The surface that this nanobody covered on its target, a DUF1857-domain-containing protein from Atheliaceae, centered on a helix that was acidic at one end and largely hydrophobic at the other. Beside it lay a strand and a proline-rich loop. All structures and binding effects described here were computed, and however plausible, none was measured.

Target: MTKYSLSFTSPINPPQAYPPLSHTQVWNGLMRKCRRPQDFLGVLADCHILREDANGMKRILLFKPGMGPPSNQATEVLTFHGQTTIDILLVEAGNLMTQTISRGRGADELYLTYTFTGEFLDIAEGTAHALEKGRLLTSELDQVVPETIELIRAWVGIGEL

Starting nanobody: QVQLVESGGGLVQAGGSLRLSCAASGSILGIIAMGWYRQAPGKQRELVAAIFSREPDIYADSVKGRFTISRDNAKNTVYLQMNSLKPGDTAVYYCNLQKEIRGQPQYYWGQGTQVTVSS

The two are predicted to dock like this:
Amino acid sequence: MTKYSLSFTSPINPPQAYPPLSHTQVWNGLMRKCRRPQDFLGVLADCHILREDANGMKRILLFKPGMGPPSNQATEVLTFHGQTTIDILLVEAGNLMTQTISRGRGADELYLTYTFTGEFLDIAEGTAHALEKGRLLTSELDQVVPETIELIRAWVGIGEL
Amino acid sequence: QVQLVESGGGLVQAGGSLRLSCAASGSILGIIAMGWYRQAPGKQRELVAAIFSREPDIYADSVKGRFTISRDNAKNTVYLQMNSLKPGDTAVYYCNLQKEIRGQPQYYWGQGTQVTVSS
């Protein structure tokens, strides 16, 4: 069993970013991604939202054949903490992804942070497999955070947010 | 540290086609997204299309079905195929690139290329 605890942060409104994003625009963009994860994750065939309200969501992820767990599905419970934080709990494995919008001191100074914590029972500690998995998770976090920000910026730029 | 050079603009009749190119050179690791913006005289710069490493392509409603963004990774070049051009497409078109290295985002803009669509 190998445990991982990883995070990555990018500024949302660095110099020369156009247009600048508001807190609400970033939040609405994160919510848009939550409702259709299959549009952004190539391993997914579909997503069934079982419930959603202002405080959270429960969804079933359906994987393409051969691309997921043996059942080809996973259950996620999302918790929305105001318009600041989204927790995404993978029920079967207990892995947690947290997405947080934070303010800095400047008027438009915002940051997006993703944090992943999880355990993989099928990955032996101290092995090459465990090191490679850690590298892949790190690379994914480093890419998905800035990519999500720029996707949201593009949605704002075309008037969809 | 990144230079963007647009080309392919010009004068074209309504209903015609143009292909814009934007070649990126310099330090090109960590590219998140590239895109095309346009600005007509007296108007604000508007996003036309964006292409990402892993996210779906984005198009403004006014160009959906007529314009296609694409990228040649070997050449670090993004293209905008513009079909069925209308006089309202007349603008300076700017290439844009976003990259990120170790949490430090960087944004780059080209100098622009003029597209003029005559009726």
């Amino acid at each position: 069993m190998t445990k991982y605890s990883l995070s990555f942060t990018s500024p949302i409104n660095p110099p020369q970013a156009y247009p600048p994003l508001s807190h609400t625009q970033v939040w609405n963009g994160l919510m848009r991604k939550c409702r259709r994860p299959q549009d952004f994750l190539g391993v997914l065939a579909d997503c069934h939202i079982l419930r959603e309200d202002a405080n959270g969501m429960k969804r079933i992820l359906l994987f393409k054949p051969g691309m997921g767990p043996p059942s080809n599905q996973a259950t996620e419970v999302l918790t929305f903490h105001g318009q600041t934080t989204i927790d995404i709990l993978l029920v079967e494995a207990g892995n947690l992804m947290t997405q947080t919008i934070s303010r800095g001191r400047g008027a438009d100074e915002l940051y997006l942070t993703y944090t992943f914590t999880g355990e993989f029972l099928d990955i032996a500690e101290g092995t090459a497999h465990a090191l490679e998995k850690g590298r892949l998770l790190t690379s994914e976090l480093d890419q998905v955070v800035p990519e999500t920000i720029e996707l949201i910026r593009a949605w704002v730029g075309i008037g969809e947010l | 540290q990144v230079q963007l050079v647009e080309s392919g603009g010009g004068l074209v009749q309504a209903g015609g086609s143009l292909r814009l190119s934007c070649a990126a050179s310099g330090s090109i690791l960590g590219i998140i997204a590239m895109g095309w913006y346009r600005q007509a005289p007296g108007k604000q710069r508007e996003l036309v299309a964006a292409i990402f490493s892993r996210e779906p392509d984005i198009y403004a409603d006014s160009v959906k079905g007529r314009f296609t963004i694409s990228r040649d990774n070997a050449k670090n070049t993004v293209y905008l195929q513009m079909n069925s051009l209308k006089p309202g497409d007349t603008a300076v078109y700017y290439c844009n690139l976003q990259k990120e290295i170790r949490g430090q985002p960087q944004y780059y803009w080209g100098q622009g290329t003029q597209v003029t669509v005559s009726s």

Residues are numbered sequentially along each chain, not by an antibody scheme. At the outset, binder Arg54 formed salt bridges with target Glu140 and Glu147, while binder Ile32, Phe52, Leu47 and Ile58 rested along the helix. Binder Tyr107 spanned helix and loop, and framework residues Tyr37 and Arg45 held target Tyr18. This design was the first reference, the running best against which each mutant was compared.

The first mutant combined I32L, I58L and Y107H, and the calculation had no real preference between it and the reference. Leu32 kept target Pro146 but let go of Glu147 and Glu150, while Leu58 covered the same hydrophobic patch as isoleucine. His107 preserved the hydrogen bond to target Glu150, though not the one to Arg153 or the packing against Pro14. The edits were not retained.

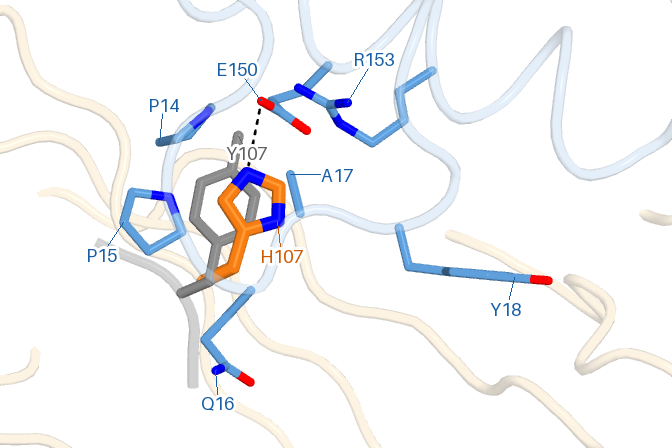
Y107H near target Pro14, Gln16, Glu150 and Arg153, with the old side chain gray, the new one orange and target residues blue. In every panel, a dashed line is a polar contact in that particular model; only those that persist from model to model count as bonds in the text.

I32T, A50S and F52V together were strongly disfavored. Ile32 and Phe52 had covered target Pro146, Glu147, Glu150 and Leu151 between them, whereas binder Ala50 had only grazed target Ala154. The mutant could not be placed reliably on the target. Loss of nonpolar bulk against the helix was a plausible cause, but no single edit could be blamed.

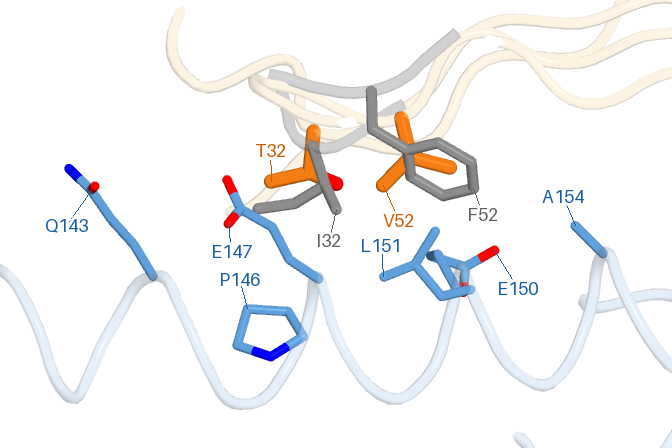
F52V and I32T beside target Pro146, Glu147, Glu150 and Leu151.

Pairing P56K with Y107H was neither favored nor disfavored, so the reference stood. Lys56 merely brushed target Gln38, as proline had brushed Asp39, and His107 again kept the hydrogen bond to target Glu150. New contacts from binder Glu55 to target Leu41 and Gly42 may have offset packing lost at target Gly157 and Ile158.

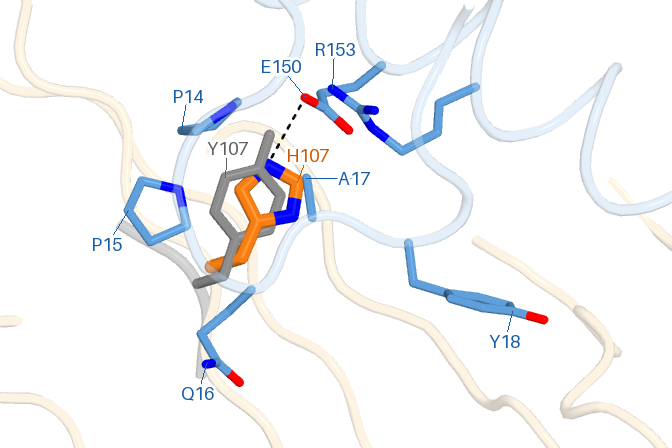
Y107H among target Gln16, Ala17, Glu150 and Arg153.

The calculation heavily disfavored R54H, Y59D and Q98S, a mutant for which no dependable binding geometry emerged. Tyr59 had scarcely met target Ile158, and binder Gln98 had leaned on target Glu150. The likeliest loss was the ion pairing of Arg54, since histidine is shorter and mostly uncharged, although adding aspartate near an acidic surface might also have hurt.

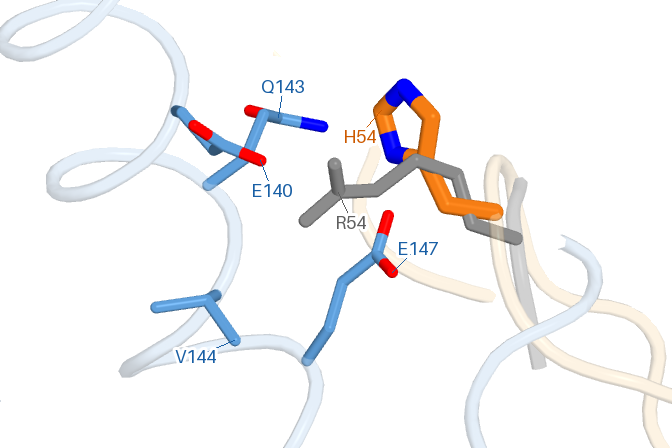
R54H facing target Glu140, Gln143 and Glu147.

G30N with G103K was favored, and this mutant became the reference. Binder position 30 had no persistent contact before or after. Gly103 had skimmed target Phe8, Thr9 and Pro11, but lysine found no stable partner in this model, and binder Glu100 came away from target Phe8. The contacts did not explain the gain.

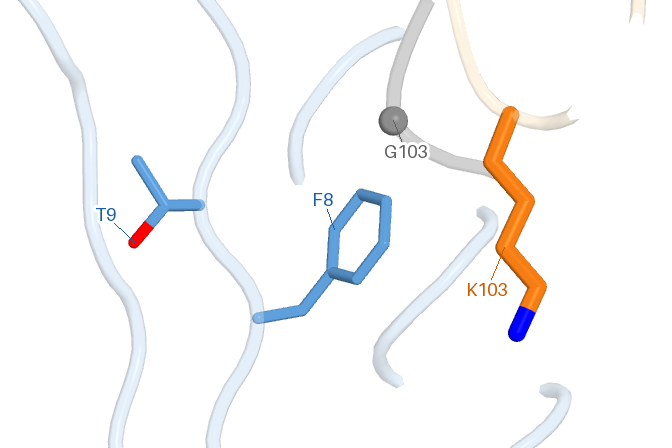
G103K next to target Phe8 and Thr9.

A mutant carrying F52N, P56A and Y59H was disfavored by a wide margin. The Phe52 ring had lain across target Glu150 and Leu151, whereas the small, polar asparagine hardly reached Leu151. Neighboring binder residues Arg54 and Glu55 also lost packing on the helix. Because positions 56 and 59 had made only glancing contacts, removal of the ring seemed the main cost.

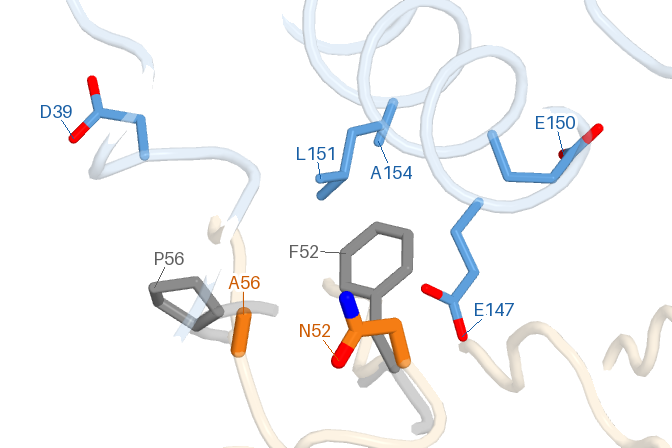
F52N and P56A with target Asp39, Glu150, Leu151 and Ala154.

The calculation favored P56K, I58L and Q98S, and all were carried forward. Leu58 packed against target Ala154 and Trp155, where isoleucine in the reference had met Ala154 and Ile158, and binder Phe52 gained contact with target Ala154. Lys56 had no lasting partner, and Ser98 gave up a hydrogen bond to target Glu150. A better hydrophobic fit may have outweighed that loss, although each edit had appeared earlier in a combination that brought no gain.

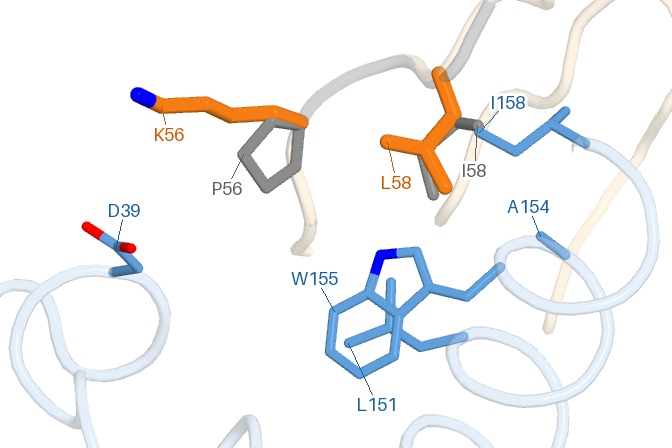
I58L and P56K with target Asp39, Ala154, Trp155 and Ile158.

The combination of S53R, K103N and P105T was disfavored. Arg53 gained a hydrogen bond to target Gln143, binder Asn103 remained peripheral, and Thr105 lay against target Glu150 where proline had met Pro11. Meanwhile, binder Tyr37 and Arg45 lost their hydrogen bonds to target Tyr18. The new contacts apparently did not repay this looser hold on the loop.

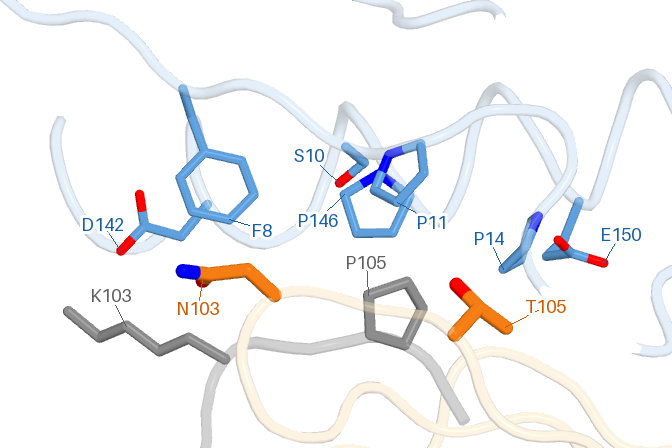
P105T and K103N near target Phe8, Pro11, Pro14 and Glu150.

R54N with the reversion L58I was sharply disfavored. Asn54 reached the backbone of target Phe40 with a hydrogen bond, but the salt bridges to Glu140 and Glu147 were gone. Ile58 still covered target Ala154 and Trp155 and added Ile158, which pointed to the missing arginine as the more probable cause.

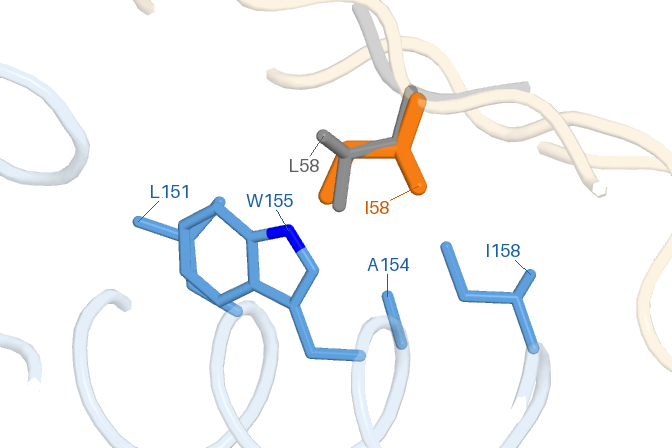
L58I against target Ala154, Trp155 and Ile158.

When S53Y, R54N and Y107N were combined, the calculation disfavored the result. Tyr53 found no regular partner, and Asn54 again traded salt bridges for a backbone hydrogen bond. Asn107 stayed against target Gln16 and Ala17 but lost Pro14 and the hydrogen bonds to Glu150 and Arg153. These losses fitted the outcome, though they left unclear why the penalty was milder than in the preceding mutant.

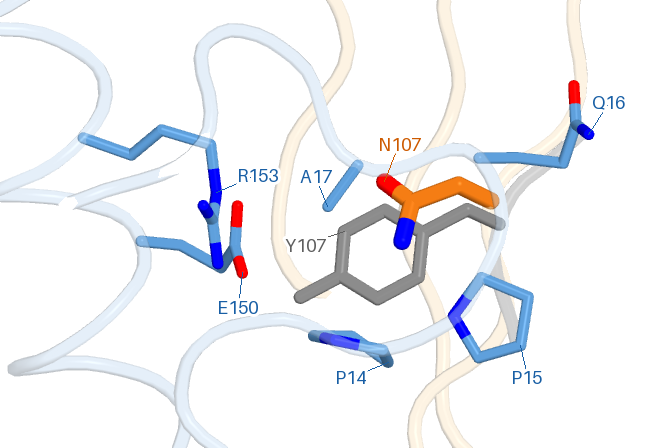
Y107N beside target Pro14, Gln16, Ala17, Glu150 and Arg153.

E55G, E100L and Y107H were favored as a set and passed into the reference. Gly55 removed a carboxylate from beside target Glu147, at the price of packing on Leu151. Leu100 settled on target Pro146, which glutamate had only brushed, and His107 kept the hydrogen bond to target Glu150. Binder Arg54 gained a hydrogen bond to target Gln143, and binder Lys56 a salt bridge to target Asp39. Since earlier mutants containing Y107H had been neutral, shedding negative charge was the more plausible source of the gain.

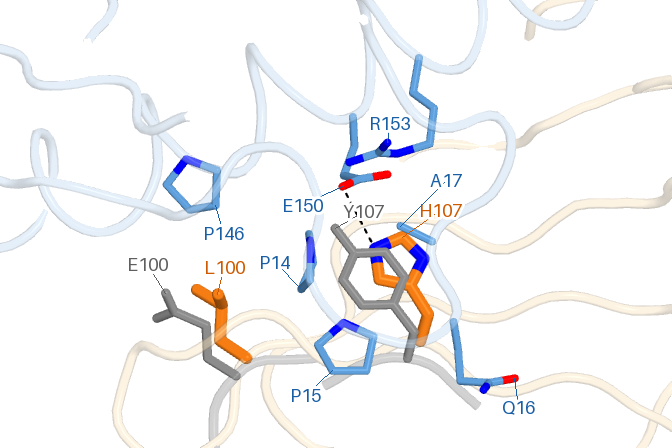
Y107H and E100L with target Gln16, Ala17, Pro146 and Glu150.

Next came I32V, Q104N and H107F, which the calculation disfavored. Val32 kept the partners of isoleucine, and position 104 had little contact to lose. Phe107 packed broadly on target Pro14, Gln16, Ala17 and Glu150, but its ring could not hydrogen-bond to Glu150. That loss, perhaps with the withdrawal of binder Arg54 from target Gln143, seemed to outweigh the added packing.

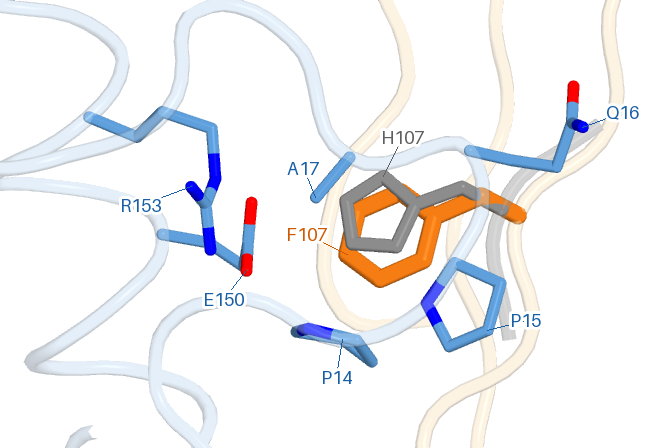
H107F among target Pro14, Gln16, Ala17 and Glu150.

F52Y and L100P were strongly disfavored as a pair. Tyr52 retained the packing of phenylalanine and added a hydrogen bond to the backbone of target Glu150, while binder Pro100 lost touch with target Pro146. Such modest changes hardly accounted for the penalty. Proline may have strained CDR3, or the hydroxyl may have been costly to bury.

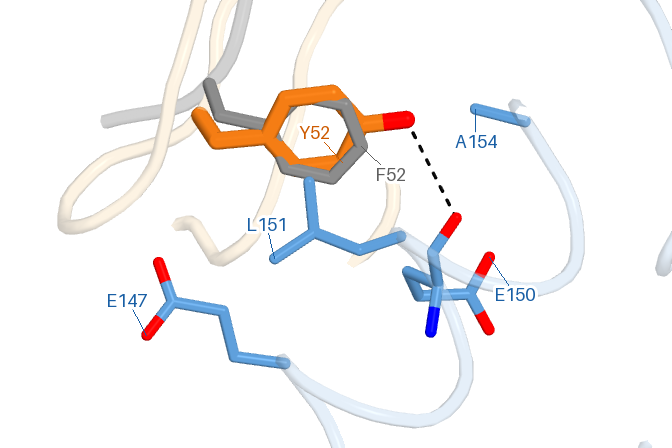
F52Y against target Glu147, Glu150, Leu151 and Ala154.

With I32L and Q104N, the calculation was indifferent, and the reference was kept. Leu32 exchanged target Glu150 for Pro146 while staying on Glu147, and Asn104 gave up only a faint contact with target Pro11. Tolerance of Q104N here made it a less likely culprit in the earlier mutant containing H107F.

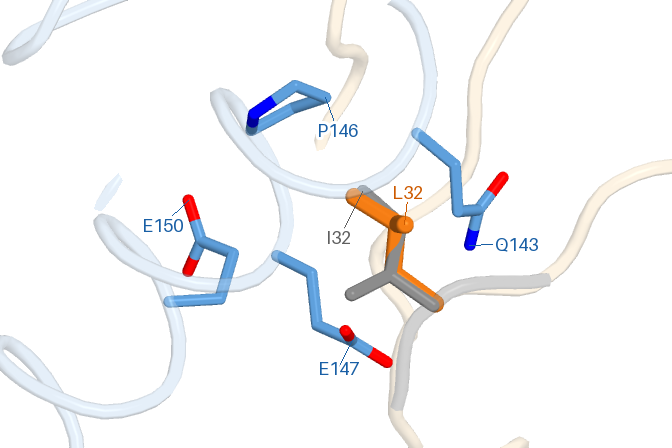
I32L beside target Pro146, Glu147 and Glu150.

K56R with L100M came out about level with the reference and was not adopted. Arg56 kept a hydrogen bond to the backbone of target Gln38, but lost the salt bridge to Asp39 and approached the target's positively charged Lys64. Met100 held target Pro146 and also reached Phe8, which may have compensated.

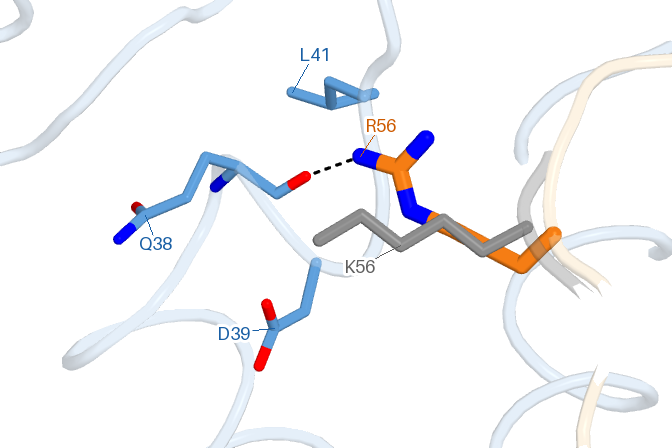
K56R near target Gln38, Asp39 and Leu41.

The best design overall was therefore the reference containing G30N, E55G, P56K, I58L, Q98S, E100L, G103K and Y107H. The calculation favored it greatly over the start and modelled its interface with confidence. In this complex, binder Lys103 lay against target Phe8 and formed a salt bridge with Asp142, contacts it had lacked when introduced.

Final nanobody: QVQLVESGGGLVQAGGSLRLSCAASGSILNIIAMGWYRQAPGKQRELVAAIFSRGKDLYADSVKGRFTISRDNAKNTVYLQMNSLKPGDTAVYYCNLSKLIRKQPQHYWGQGTQVTVSS

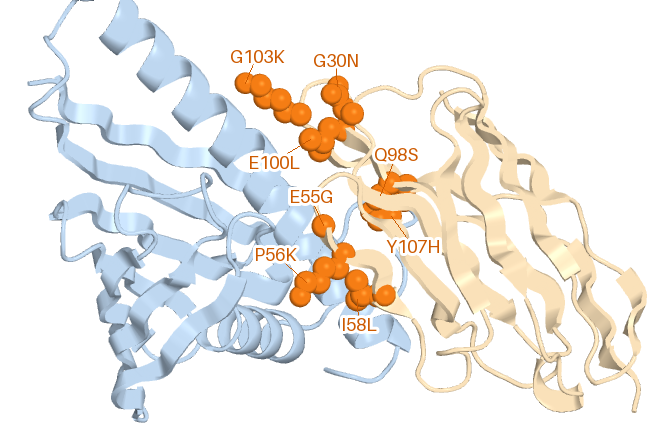
The final complex, with the target pale blue, the binder pale orange and side chains that differ from the start as orange spheres.

Taken together, the predictions favored a binder that met the target's acidic groups with positive charge, above all through Arg54 against target Glu140 and Glu147, with binder Lys56 and Lys103 at the margins. Along the helix they favored nonpolar binder side chains: phenylalanine at 52, isoleucine or leucine at 32 and 58, and leucine or methionine at 100. Binder position 107 was best served by a ring able to hydrogen-bond to target Glu150, either histidine or tyrosine, while the framework held target Tyr18. As edits always came in groups, these preferences remained inferences. The changes to avoid appeared to be replacing Arg54, making position 52 smaller or more polar, putting proline at 100, loosening the hold on the target's loop, and placing carboxylates beside the acidic end of its helix.